Fitting a nanobody to a sugar phosphate isomerase

A surface that mixes nonpolar side chains with charged and polar ones poses a chemical problem: a binder must cover the greasy parts without stripping water from polar groups that it cannot pair. Our target, a sugar phosphate isomerase from Pseudomonadota, presents such a site across its helices, strands and loops. All structures here are computed, so read every effect on binding as a prediction rather than a measurement.

The target sequence is: MHPRVCLHQVAFMAEPTAAFVAFCRDIEVGHCTLVTPKLGQPGELEAARSALAETGVKAGCINHPFAMRPDLERDSGDATAGLLQAIDMAADLGAPSIYLVTGGRGGLSWEAAAARFADLIAPCREAAQKKGVALLVENASALNVDIHIAHTLPDTTRLARVAGIGVCIDIQPCWMEAGLRENIAAAMPLTGLVQVSDYVLGDRTAPNRAVPGDGAVPLERIIGDILELGYGGLFDLELVGPRIEEEGARAASERAADYLSNLLTKLGA

The starting nanobody, a VHH of 115 residues, is: QLQLVESGGGLVQAGGSMRLSCAASRNVFFMEVGWHRQAPGKQRELVAKITWLSTSYADSVKGRFTISRDNTKNTVYLQMNSLKVEDTAVYYCAAFDFFAIRDYWGQGTQVTVSS

Numbering is sequential along each chain and follows no antibody scheme. Each round compares one swap in the binder with the parent sequence, the best design so far.

We begin in CDR3 with R102K, whose predicted effect on binding is neutral. The binder's Arg102 forms a salt bridge with target Glu245, whereas lysine finds no steady partner. Elsewhere, binder Phe98 gains contact with target Arg69 and binder Trp52 loses target Gly40. This particular bridge appears dispensable, and the parent sequence stays.

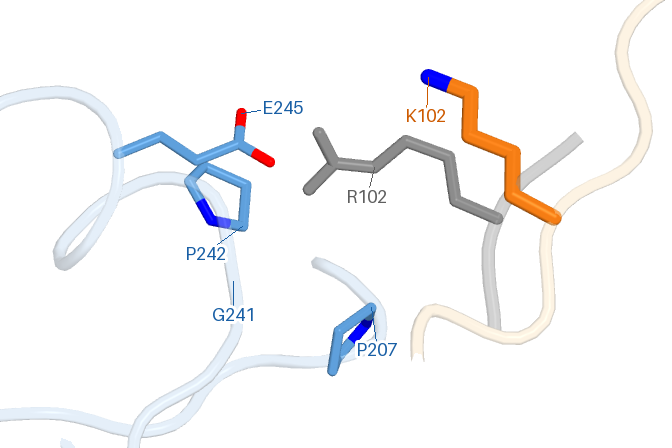
R102K, with the old side chain in gray, the new one in orange, and target residues Pro207, Gly241, Pro242 and Glu245 in blue. These views use one predicted model apiece and draw its polar contacts as dashes; a bond that most other predictions lack is treated as absent in the text.

Modeled binding by the T51Y variant trails that of the parent sequence. Thr51, in CDR2, has no stable contact with the target, yet with tyrosine the binder cannot be placed reliably. The ring may be too bulky, though no contacts establish this. Threonine stays.

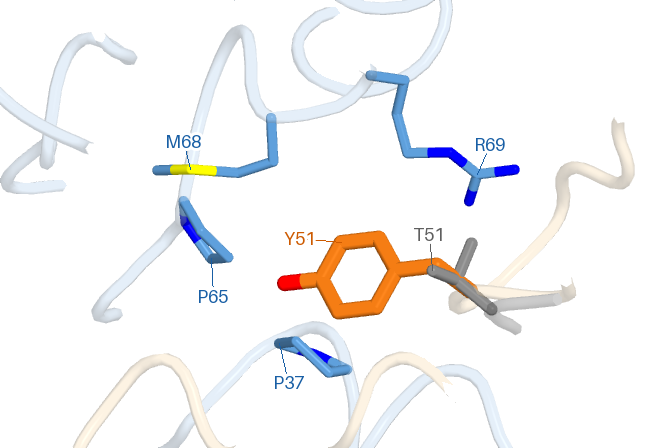
T51Y, with target Pro37, Pro65, Met68 and Arg69.

Variant A100K gives a large gain in predicted affinity. In CDR3, Ala100 only grazes target Pro207 and Val240, while the long, positive lysine reaches Glu245 and forms a salt bridge. CDR2 also engages further, with Thr51 meeting target Met68 and Trp52 meeting Pro65 and Met68. Charge pairing and added packing plausibly both contribute. This variant becomes the parent sequence.

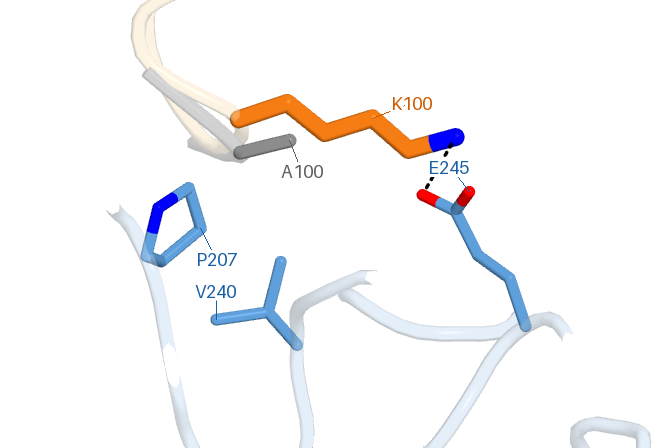
A100K, with target Pro207, Val240 and Glu245.

Carrying F96Y, the binder is expected to attach much less firmly. Phe96 of CDR3 rests against target Arg69 and Ile147. Tyrosine keeps only Arg69, and binder Thr51 and Trp52 both lose target Met68. The added hydroxyl probably fits poorly in this snug spot, and the swap is dropped.

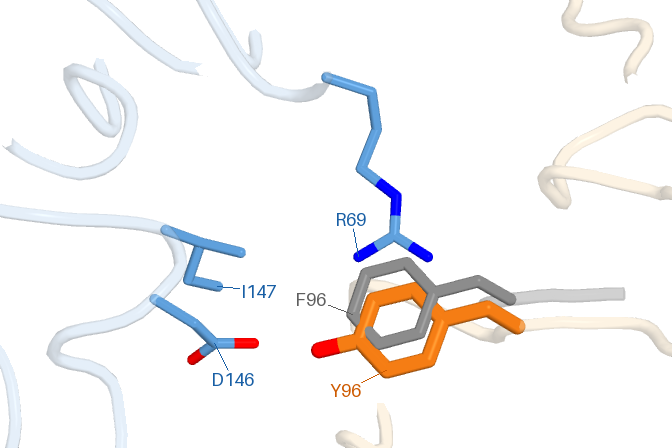
F96Y, with target Arg69, Asp146 and Ile147.

Modeling suggests that, upon F99H, the binder retains its affinity. Phe99 of CDR3 lies on a nonpolar target patch made of Val10, Met13, Val35 and Pro37. Histidine gives up Met13 but hydrogen bonds to Asn63, while binder Glu32 loses its salt bridge to target Arg69. These changes may offset each other or simply matter little. Phenylalanine remains.

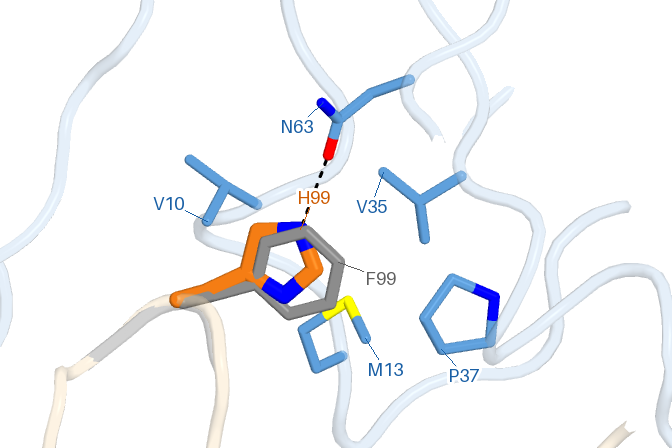
F99H, with target Val10, Met13, Val35, Pro37 and Asn63.

The predicted binding outcome for F30D, against the parent sequence, is a gain. In CDR1, aspartate touches target Met13 and Pro37 just as phenylalanine does, so local contacts do not explain the result. Farther off, binder Lys49 gains a salt bridge and Ser54 a hydrogen bond to target Asp78, and binder Leu53 meets target Gln85. Meanwhile the Glu32 bridge to target Arg69 goes, as do the contacts of Thr51 and Trp52 with target Met68. The binder may be settling differently, and Asp30 is carried forward.

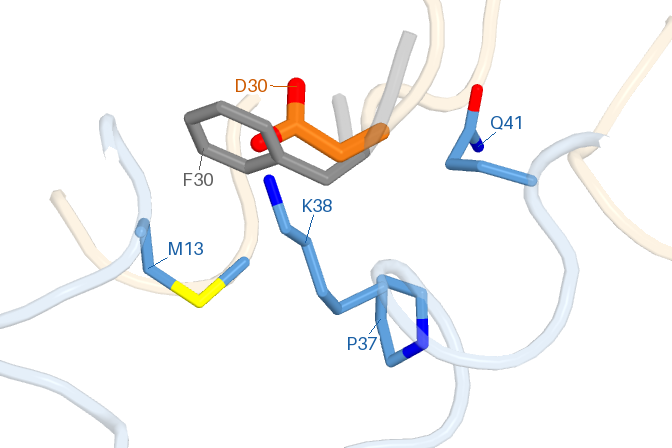
F30D, with target Met13, Pro37, Lys38 and Gln41.

In the next round, the computed effect of F99I on binding is neutral. Isoleucine keeps target Val10 and Met13 but loses Val35 and Pro37, while neighboring Phe98 picks up target Asn63. An aromatic ring seems unnecessary here. The parent sequence is unchanged.

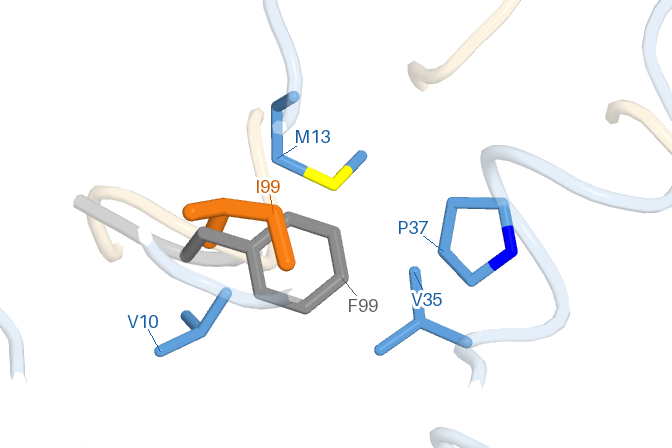
F99I, with target Val10, Met13, Val35 and Pro37.

Predicted binding by the W52R variant falls far behind that of the parent sequence. Trp52 of CDR2 spreads across target Thr36, Pro37, Gly40 and Pro65 and hydrogen bonds to the Thr36 backbone. With arginine, no dependable pose emerges. A flexible, charged chain presumably cannot stand in for the broad, rigid indole, so tryptophan stays.

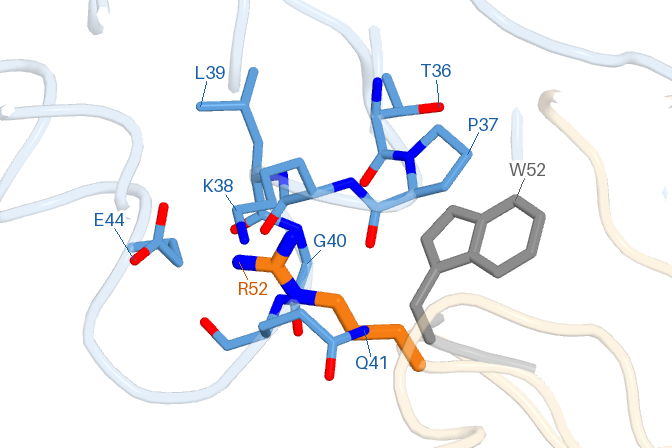
W52R, laid onto the earlier design's pose, with target Thr36, Pro37, Gly40 and their neighbors.

Variant L53G brings a large loss in predicted affinity. Leu53 of CDR2 leans on Gly82 and Gln85 in a target helix, where glycine makes no lasting contact. Binder Lys49 and Ser54 also release target Asp78, and Trp52 leaves target Pro65, although Glu32 regains its bridge to target Arg69. Leucine likely helps seat the whole loop, and it is kept.

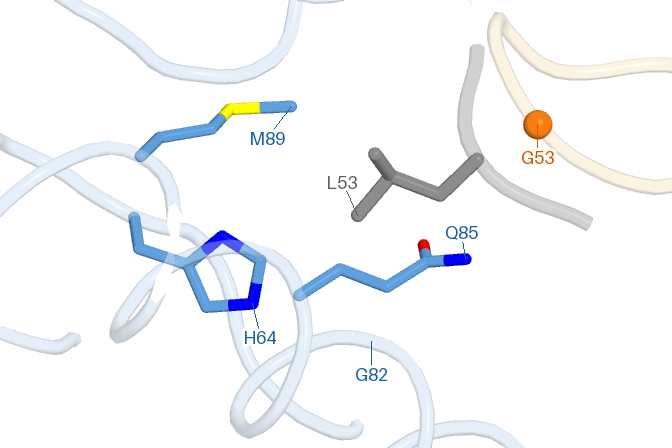
L53G, with target His64, Gly82, Gln85 and Met89.

Carrying S54Y, the binder is predicted to attach more firmly. Ser54 of CDR2 hydrogen bonds to target Asp78, whereas tyrosine lies against Asp78, Ala79 and Gly82. Binder Lys49 loses its bridge to Asp78, but Ser56 now hydrogen bonds to that residue and to target Ser76. The small alanine and glycine probably leave room for a ring along the helix, while the aspartate still has a polar partner. Tyr54 joins the parent sequence.

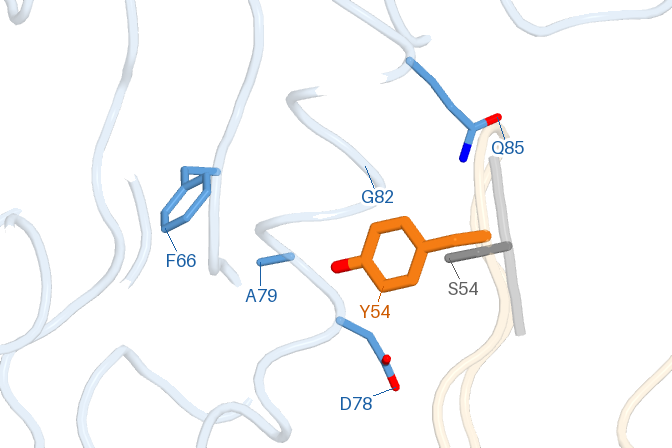
S54Y, with target Phe66, Asp78, Ala79, Gly82 and Gln85.

Modeling suggests that affinity holds steady upon F99Y. Tyrosine preserves the phenylalanine's contacts with target Val10, Met13, Val35 and Pro37, and also touches and hydrogen bonds to Asn63. The new bond may only repay the cost of taking its partners out of water. The swap is not adopted.

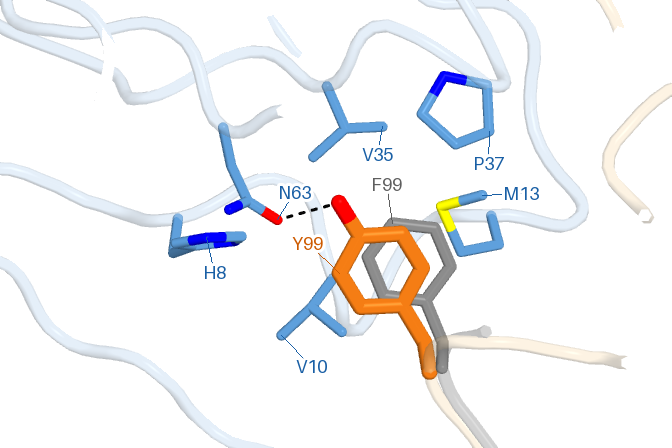
F99Y, with target His8, Val10, Met13, Val35, Pro37 and Asn63.

The computed binding outcome for F99V, relative to the parent sequence, is a wash. Of the target patch under phenylalanine, valine reaches only Val10 and Met13. Binder Phe29 and Phe98 gain target Pro42 and Asn63, respectively, while Glu32 loses its hydrogen bond to the target's Arg69 backbone and Tyr54 loses target Ala79. Partial coverage of the patch seems sufficient, and the parent sequence stands.

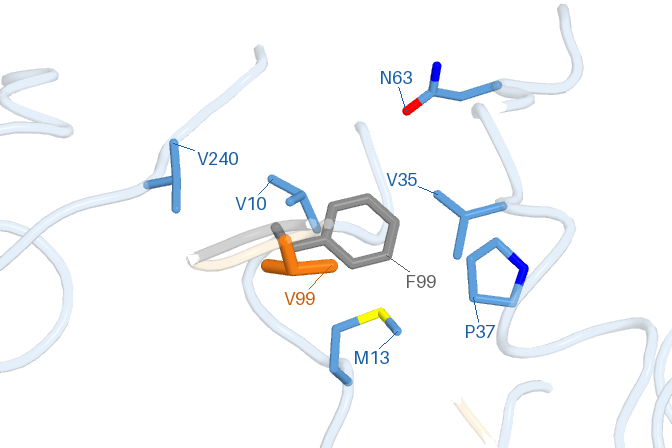
F99V, with target Val10, Met13, Val35, Pro37, Asn63 and Val240.

The predicted effect of W52L on binding is strongly negative. In the parent sequence, Trp52 hydrogen bonds to both the backbone and side chain of target Thr36 and covers Thr36, Pro37, Gly40 and Pro65. The leucine variant has no trustworthy pose and is set aside. Taken with the arginine round, this suggests that hydrophobicity alone is insufficient and that the indole's shape and hydrogen bonding matter.

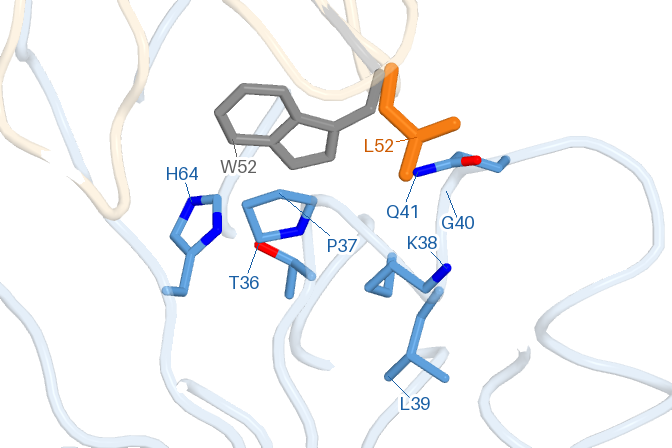
W52L, laid onto the earlier design's pose, with target residues including Thr36, Pro37, Gly40 and His64.

Modeled binding by the L53R variant trails that of the parent sequence by a wide margin. Leu53 contacts target Gly82, Gln85 and Met89, and its backbone hydrogen bonds to Gln85. Arginine touches Ala81 and Gly82 and bonds to Gln85, but Met89 is lost and the pose shifts. Binder Glu32 gains packing and a salt bridge with target Arg69, and Trp52 gains target His64. However, Glu32 and Lys49 lose their hydrogen bonds to the target backbone at Arg69, as Trp52 does at Thr36. As with glycine, losing leucine's nonpolar fit appears to unsettle its neighbors, so leucine stays.

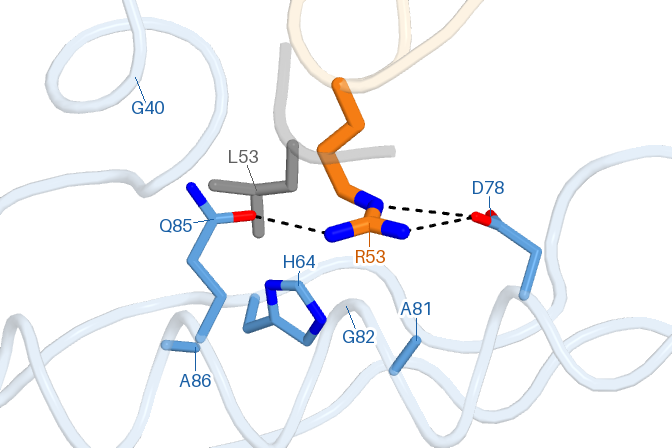
L53R, with target residues including Asp78, Ala81, Gly82 and Gln85.

Variant Y57N leaves predicted affinity about level. At this CDR2 position, tyrosine and asparagine alike merely brush target Ser76 and Asp78, so there is probably little to lose. Binder Phe29 gains contact with target Pro42, and the parent sequence is retained.

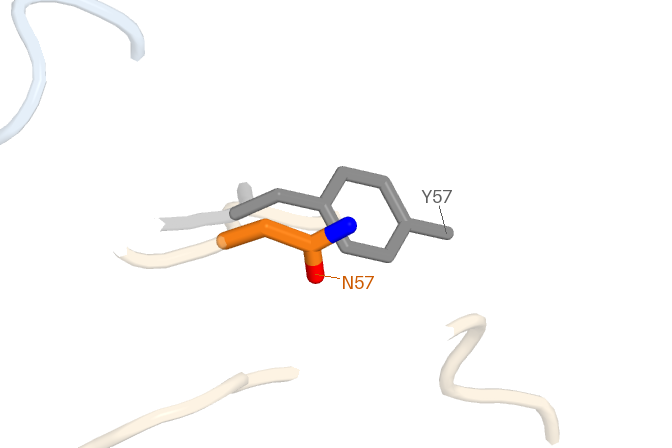
Y57N, with no target residue near enough to be drawn.

Carrying F99R, the binder is expected to attach less firmly. Arginine keeps target Val10 and Met13 and loses Val35 and Pro37, but so do the tolerated isoleucine and valine. What differs is that binder Lys100 also loses its salt bridge to target Glu245. A positive charge on this nonpolar patch, right beside the lysine, is the likely problem. The swap is dropped.

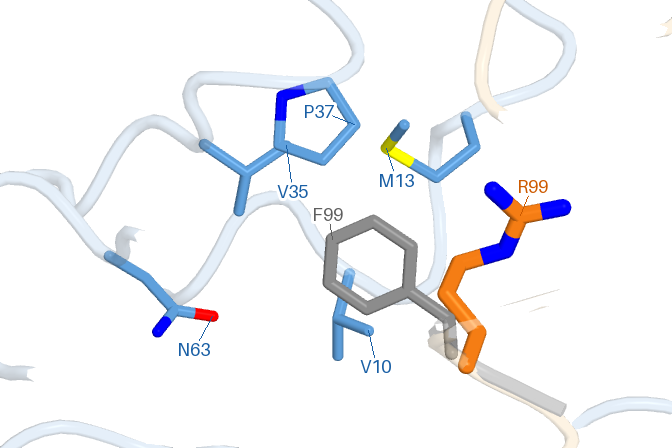
F99R, with target Val10, Met13, Val35, Pro37 and Asn63.

The best design overall carries A100K, F30D and S54Y. It has a confidently modeled interface and is predicted to bind far better than the start.

Its sequence is: QLQLVESGGGLVQAGGSMRLSCAASRNVFDMEVGWHRQAPGKQRELVAKITWLYTSYADSVKGRFTISRDNTKNTVYLQMNSLKVEDTAVYYCAAFDFFKIRDYWGQGTQVTVSS

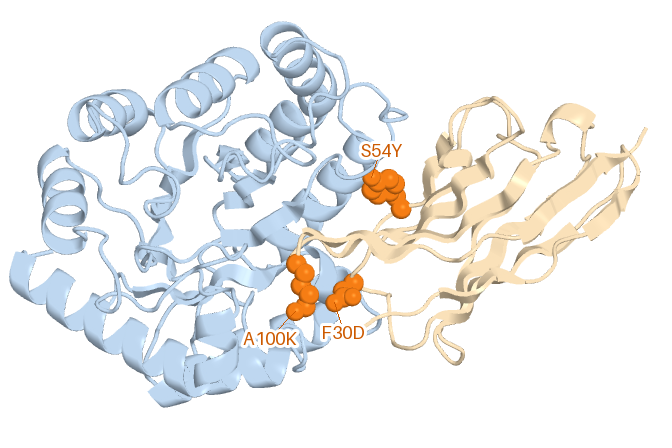
The whole final complex, with the target in pale blue, the binder in pale orange, and side chains that differ from the start as orange spheres.

For this target, the predictions favor a CDR2 with tryptophan at 52 against target Thr36 and Pro37, leucine at 53 on the helix bearing Gln85 and Met89, and tyrosine at 54 over Ala79 and Gly82, with binder Ser56 pairing target Asp78. In CDR3 they favor phenylalanine at 96 against target Met68, Arg69 and Ile147, and lysine at 100 reaching Glu245. In CDR1, aspartate is preferred to phenylalanine at 30, for unclear reasons.

There is more freedom at binder position 99, which accepts uncharged side chains from valine to tyrosine, while 57 tolerates asparagine and 102 lysine. The predictions argue against tyrosine at 51 or 96, arginine or leucine at 52, glycine or arginine at 53, and arginine on the nonpolar patch beneath 99.